A minibinder against a STAS domain protein from Planctomycetota

The surface covered by the binder was made of several target helices and their adjoining loops, where leucines and isoleucines lay among small polar residues, acidic side chains and arginines. The target was a STAS domain-containing protein from Planctomycetota. All structures and binding outcomes described here were computed, not measured.

Target sequence: MNFSHEIFGDVAVVHAPDELTEAQVPALMDTCDRLGFAQVVLELDSTEVMDSAALTALLDLDDALAAKGGALKLATSNPINRQILRLTRIDQRILVFDSLVDAVKSFR

Starting binder sequence: MISEEKANEIFEAARRLVEESDKLSDEDKKDLFHWLRFFRYLLSSGDSPEEVIKDLALLPELTFKTVSPEAFQDFFEDIVGLLKEVLQ

A model of the two together, with the target as the first chain:
């Protein structure tokens, strides 16, 4: 499985599917590894389900990108996803934006 | 405040409780192992364990896939118990 993605200069945008759970984590990590970008935005507006494996993968991915001098940023206006990121404290470590455009611009 | 060494002790004790459970399915054990890795991160961030666990208990009311609410609460109550033993 491969995640849909787009390139904006030195930023890679990766689109998460409707289910981002343990079954999808290998494909997320492989997509980001193959792209080779240090600056990644994961777009979550279509994501309807997450689990504990997904949370751990976000932290692992951010660590891997930081090791390259970059970062993971998240983009979603979905209020349920925003609440999950808040309750789990992901939003205290990984910047979360309401819009994809703002997330991409933040790298500049 | 918890040192990395104390966090490791709590993690290993909690891991054994999950592994040794007769009542958890293999799928539930896998989910809780991911929670253990994530919770170690949260403990190192300096937040109160009680406040974090209270917030995480709200996740079953959302579109978040995890173990049953009962198993979730039992798991975090065990972690709180281990924390109290270590901090006292």
């Amino acid at each position: 499985m491969n995640f849909s993605h787009e390139i904006f200069g030195d930023v890679a945008v990766v689109h998460a599917p409707d289910e981002l759970t343990e079954a999808q984590v290998p494909a997320l990590m492989d997509t980001c590894d193959r792209l080779g970008f240090a600056q990644v935005v994961l777009e979550l507006d279509s994501t309807e389900v997450m689990d504990s494996a997904a949370l751990t993968a976000l932290l692992d991915l951010d660590d891997a990108l930081a090791a390259k001098g970059g970062a993971l940023k998240l983009a979603t206006s979905n209020p349920i996803n925003r609440q999950i990121l808040r309750l789990t404290r992901i939003d205290q470590r990984i910047l979360v934006f309401d819009s994809l455009v703002d997330a991409v611009k933040s790298f500049r | 405040m918890i040192s990395e060494e104390k966090a490791n002790e709590i993690f290993e004790a909690a891991r054994r409780l999950v592994e040794e459970s007769d009542k958890l399915s293999d799928e539930d054990k896998k989910d809780l192992f991911h929670w253990l890795r994530f919770f170690r991160y949260l403990l190192s961030s300096g937040d109160s364990p009680e406040e974090v666990i209270k917030d995480l208990a709200l996740l079953p009311e959302l579109t978040f896939k995890t173990v049953s609410p009962e198993a979730f609460q039992d798991f975090f109550e065990d972690i709180v118990g281990l924390l109290k033993e270590v901090l006292q």

The binder met this surface with its second and third helices and nearby loops. Each step made substitutions in the working design, the best binder so far, and was judged against it.

The first step was D31R, in the binder's second helix, where the aspartate had hydrogen bonded to target S52. The variant was predicted to bind far more weakly and was set aside. No reliable complex could be modelled; a long, positive arginine may have been unable to replace a short hydrogen bond acceptor.

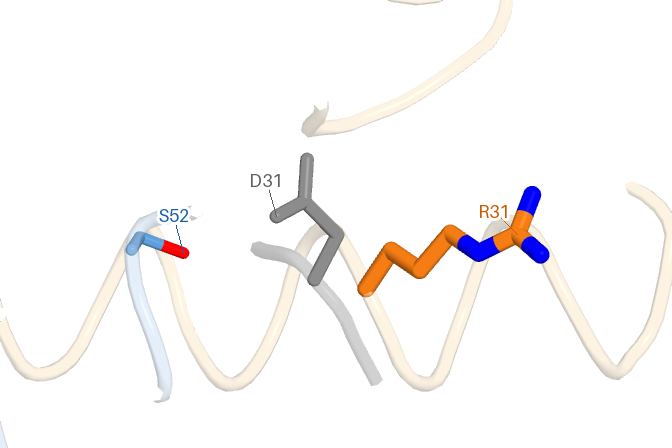
D31R beside target S52, with the old side chain gray, the new one orange and target residues blue, as in all close-ups. Throughout, dashed lines are the polar contacts of just the one model drawn; the text goes by what most predictions agree on, which may be fewer bonds.

Further along that helix, Y41L replaced a tyrosine that had rested on target L59 and R93. Predicted affinity was much higher, and this became the working design. The leucine lay against target L59 and R89, while binder H34 and R37 gained contacts with target T56 and L59, respectively. A smaller aliphatic side chain probably let the helix seat better.

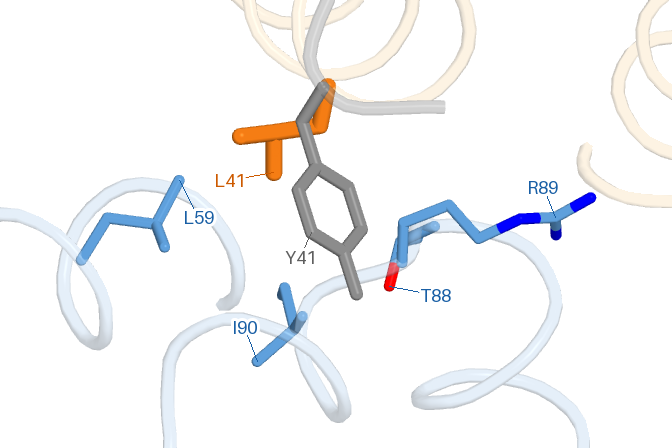
Y41L among target L59, T88, R89 and I90, with the old binder laid onto the new pose.

T63I altered the loop after the third helix, where the threonine had touched target I84. This binder was predicted to bind much more weakly. The isoleucine met target D51, S52 and L55, and its backbone bonded to S52, but binder F64 lost its backbone hydrogen bond to target M50. The loop seemed to have shifted into a less favorable position.

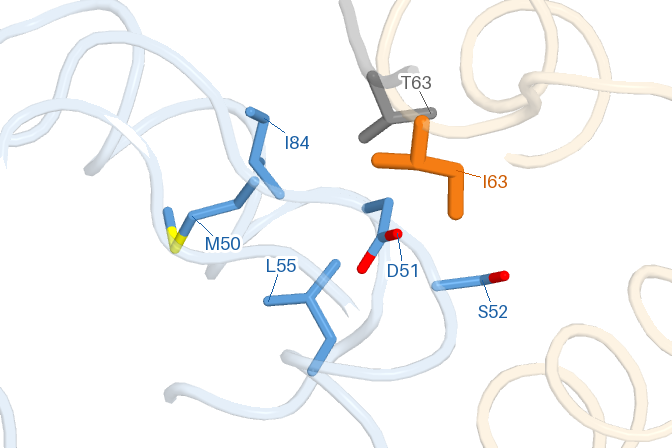
T63I with target M50, D51, S52, L55 and I84.

In the third helix, D55L removed an aspartate that had lain against target L87 and formed a salt bridge with R89. Predicted affinity fell sharply. The model gave no dependable placement of the binder, plausibly because leucine could not pair with the arginine's charge.

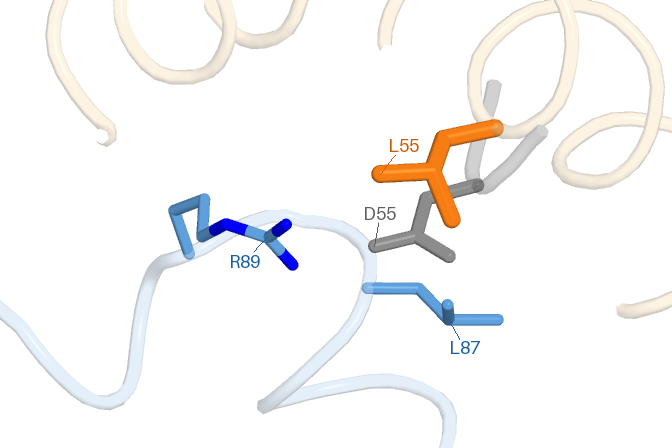
D55L near target L87 and R89.

D31E/W35Y changed two second-helix residues that had both met target S52, the aspartate by a hydrogen bond and the tryptophan by packing. The pair was predicted to bind more tightly and was carried forward. E31 kept the hydrogen bond, Y35 made no consistent contact, and binder L41 now reached target I90. Neither substitution could be credited alone.

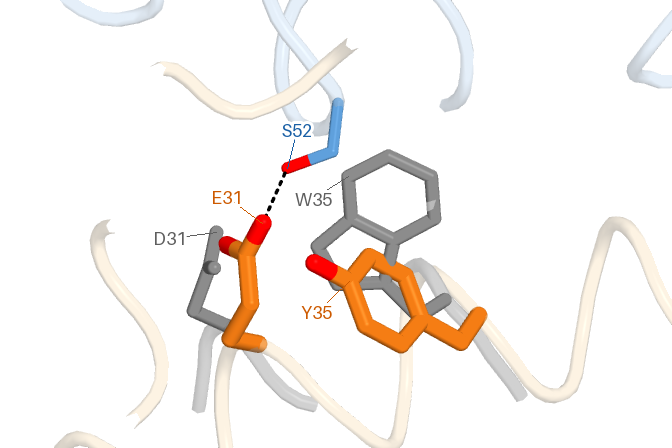
D31E/W35Y next to target S52.

L41Y then put tyrosine back in place of the leucine that had touched target L59, R89 and I90. The result was a far lower predicted affinity, so leucine stayed. The ring met target L59 and R93 but not R89 or I90, and binder F38 lost its contact with target L59, again suggesting that tyrosine was too bulky here.

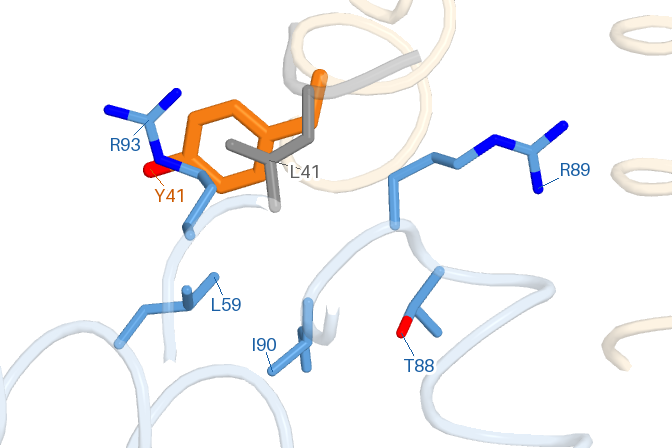
L41Y amid target L59, T88, R89, I90 and R93.

F64Y added a hydroxyl to a loop phenylalanine that had packed against target V49 and D51. Predicted affinity was about the same, and the substitution was not kept. Tyrosine had the same neighbors and made a backbone hydrogen bond to target M50, so either ring appeared to fit.

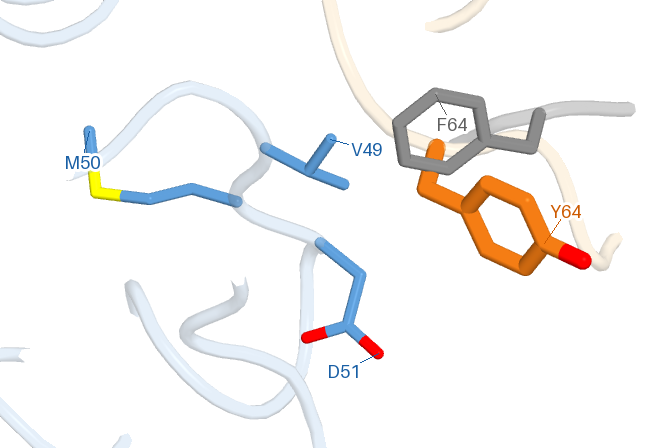
F64Y alongside target V49, M50 and D51.

With D55E, the aspartate that had contacted target L87 and paired with R89 was lengthened by one methylene. The variant was predicted to bind far more weakly. Glutamate only grazed those residues, and binder L58 came away from target L87. Negative charge alone was apparently insufficient, since the salt bridge seemed to need aspartate's shorter reach.

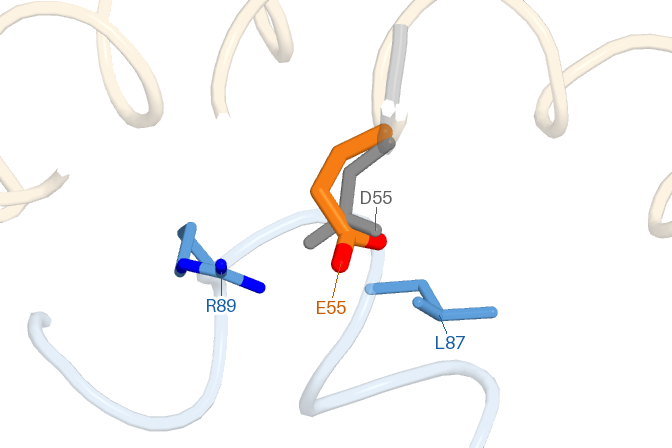
D55E facing target L87 and R89.

S45V replaced a serine near the end of the second helix that had touched target R89. Predicted affinity was lower. Valine kept that contact and added target Q92, so the contacts did not explain the decline, although a branched, nonpolar group may have suited these polar neighbors poorly.

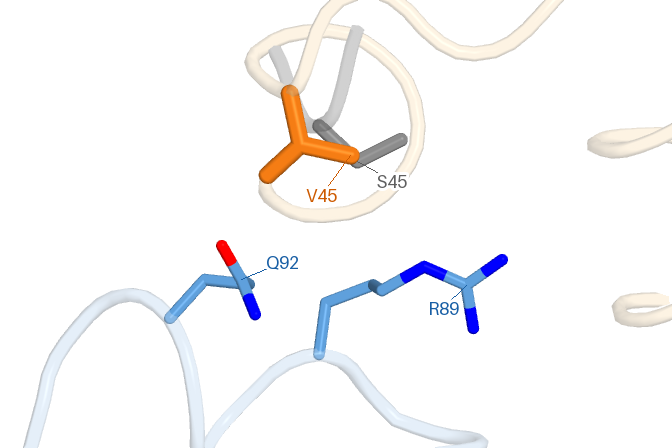
S45V with target R89 and Q92.

L41I exchanged the leucine lying on target L59, R89 and I90 for its isomer. This design was predicted to bind more weakly. Isoleucine retained L59 and R89 but met R93 instead of I90. As its size was unchanged, branching closer to the backbone was the likely cause.

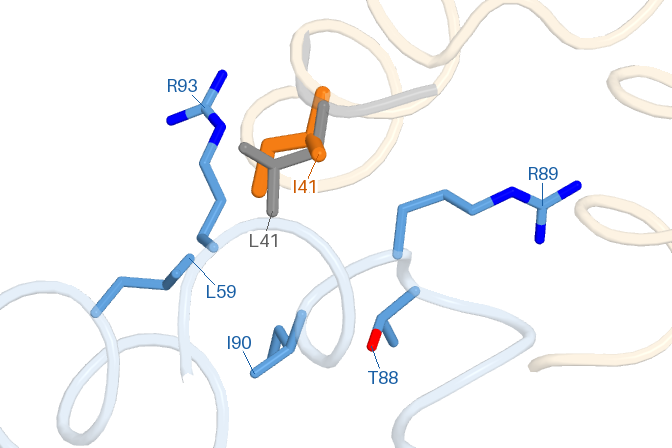
L41I among target L59, T88, R89, I90 and R93.

R37N/F38W altered neighbors in the second helix. The arginine had touched target T56 and L59 and formed a salt bridge with D60, while the phenylalanine had covered target S52, L55, L59 and T88. Predicted affinity dropped steeply, and no trustworthy pose emerged. The lost charge pair, crowding by tryptophan, or both could have been responsible.

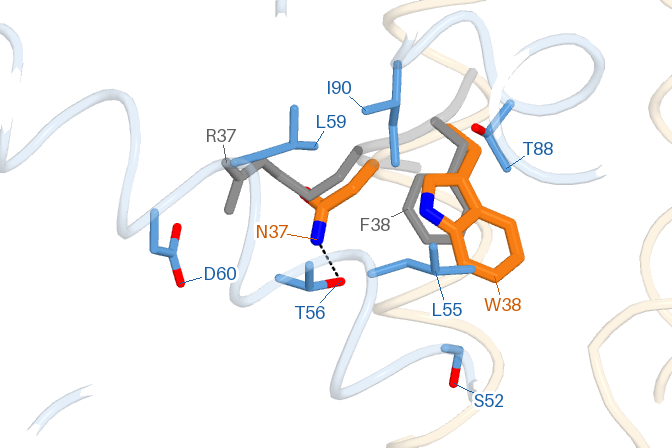
R37N/F38W with target S52, L55, T56, L59, D60, T88 and I90.

F38L changed only that phenylalanine, with its contacts to target S52, L55, L59 and T88. The variant was predicted to bind more tightly and became the working design. Leucine traded target L59 for T56, and binder L42 and L59 both gained contact with target T88, though E31 lost its hydrogen bond to target S52. Less bulk probably let the surrounding side chains close in.

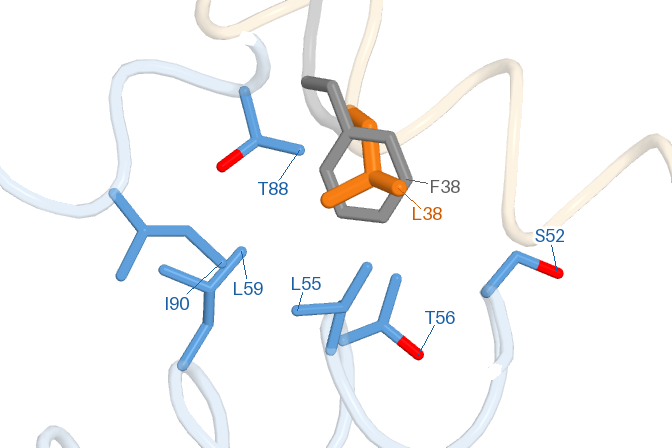
F38L against target S52, L55, T56, L59, T88 and I90.

One helical turn away, L42I replaced a leucine that had rested on target T88 and R89. Predicted affinity hardly changed, and the working design was retained. Isoleucine met target L87 and T88, while binder L41 lost R89 and I90. The position seemed to tolerate either shape.

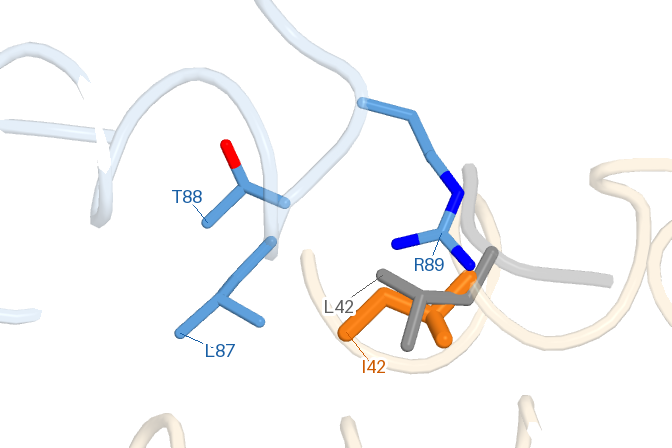
L42I beside target L87, T88 and R89.

E31K reversed the charge of a glutamate that by then only brushed target S52. Predicted affinity went down. Lysine formed a salt bridge with target E22, but binder L59 and L62 lost their contacts with target T88 and I84, respectively. The new charge pair may not have repaid the lost packing, and binder K30 already offered E22 a partner.

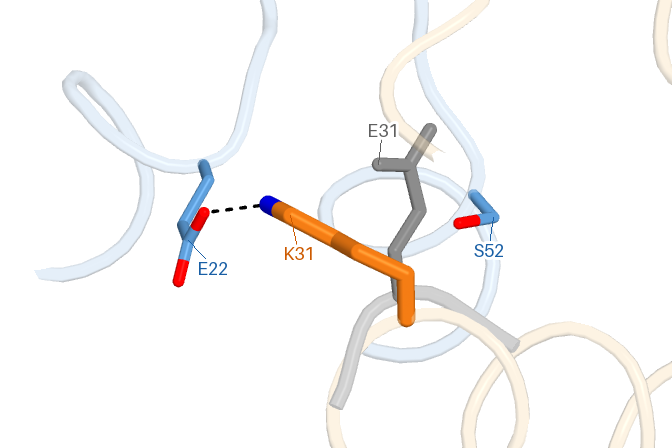
E31K with target E22 and S52.

L41W placed tryptophan where leucine had by now been touching target L59, R89, I90 and R93. It was predicted to bind much more weakly. Although tryptophan hydrogen bonded to the target backbone at T88 and R89, it missed I90, and binder L38 parted from target T88. The large ring probably propped the surfaces apart.

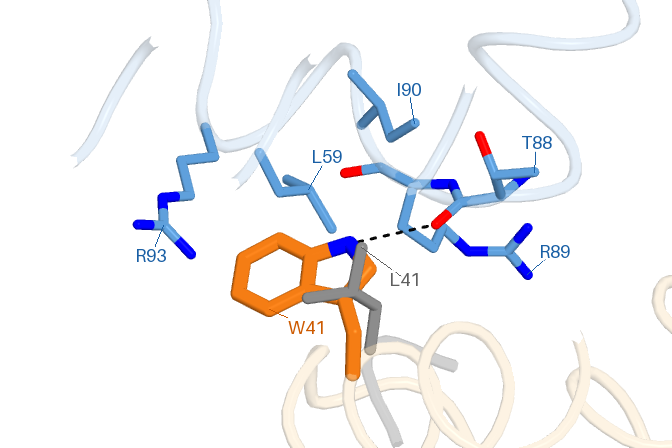
L41W amid target L59, T88, R89, I90 and R93.

L42I/D55L combined two earlier substitutions, at the leucine on target T88 and R89 and the aspartate that had met L87 and paired with R89. Predicted affinity was far lower. Binder I42 kept only R89, and binder L55 scarcely reached either former partner. Given the single substitutions, the missing aspartate was probably the main cause.

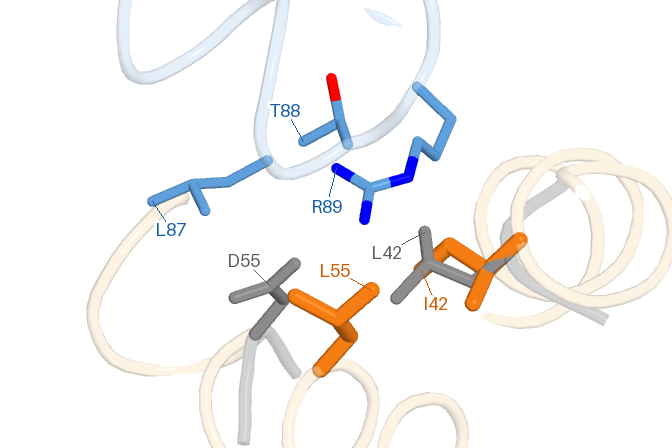
L42I/D55L near target L87, T88 and R89.

L58E put a charge on the third helix, where leucine had leaned on target L87. The variant was predicted to bind about as tightly as before and was not adopted. Glutamate still touched L87 and hydrogen bonded to target Q83, while binder E27 came near the like-charged target E22. These effects may have offset each other.

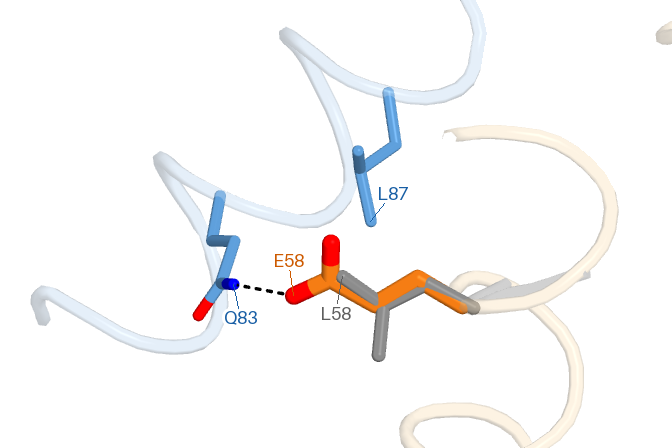
L58E next to target Q83 and L87.

L38R/F64K introduced two positive charges. The leucine had contacted target S52, L55, T56 and T88; the phenylalanine had lain on V49 and D51, its backbone bonded to M50. A much lower affinity was predicted, and the binder could not be placed with confidence. Burying arginine was probably costly, but its effect could not be separated from the loss of the ring.

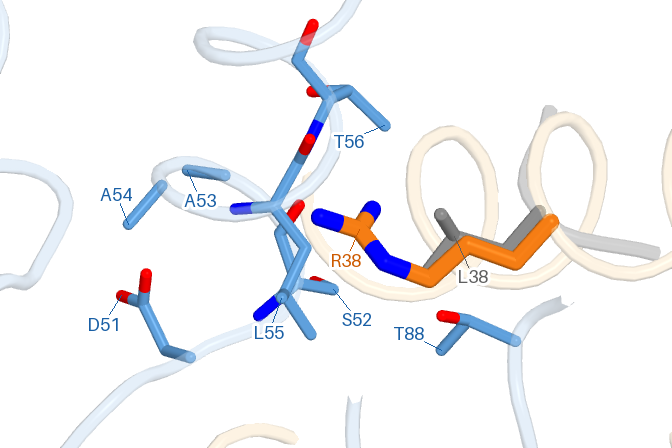
L38R with target D51, S52, A53, A54, L55, T56 and T88, the variant laid onto the earlier design's pose.

L41F/S45E replaced the leucine on target L59, R89, I90 and R93 and the serine on R89. The pair was predicted to bind far more weakly. Phenylalanine kept the leucine's partners and added target T88, while glutamate touched R89 without forming a salt bridge. Binder H34 and L38 lost packing against target T56 and T88, respectively. This resembled the trouble with other rings at position 41, though S45E may have contributed.

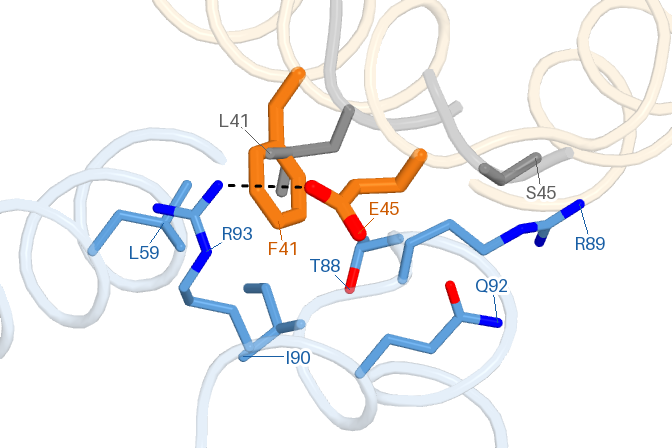
L41F/S45E among target L59, T88, R89, I90, Q92 and R93.

The best design overall carried D31E/W35Y/F38L/Y41L. It was predicted to bind far more tightly than the starting binder, and its interface was modelled with confidence.

Final binder sequence: MISEEKANEIFEAARRLVEESDKLSDEDKKELFHYLRLFRLLLSSGDSPEEVIKDLALLPELTFKTVSPEAFQDFFEDIVGLLKEVLQ

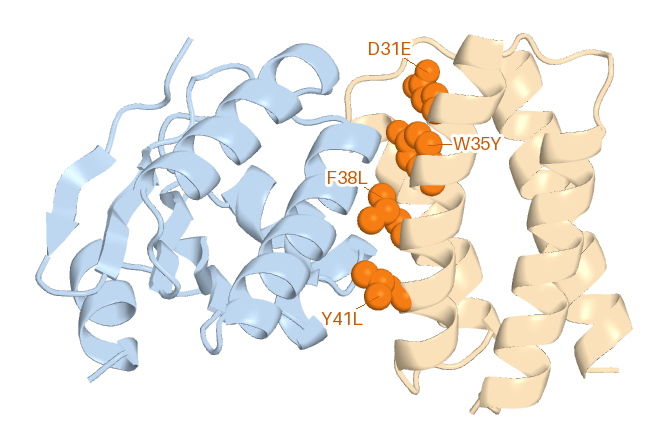
The whole final complex, with the target pale blue, the binder pale orange and side chains that differ from the start as orange spheres.

For this target, the predictions favored moderately sized aliphatic side chains at the center of the interface. Leucine was preferred at binder position 41, against target L59, R89, I90 and R93, and at position 38, against target S52, L55, T56 and T88. Aromatic rings fared worse at both, as did isoleucine at 41. Binder position 42 accepted leucine or isoleucine, 58 leucine or glutamate, and 64 phenylalanine or tyrosine.

Around this center, the predictions favored aspartate at binder position 55 for its salt bridge to target R89, with neither glutamate nor leucine an adequate replacement. The modelled interface also paired binder K30 with target E22, R37 with D60, and D47 with R86 and R89, though none of these was tested alone. The predictions preferred an acidic residue to a basic one at binder position 31, serine to valine at 45, and threonine to isoleucine at 63. Extra bulk and new hydrogen bonds or salt bridges were best avoided where they cost neighboring residues their fit.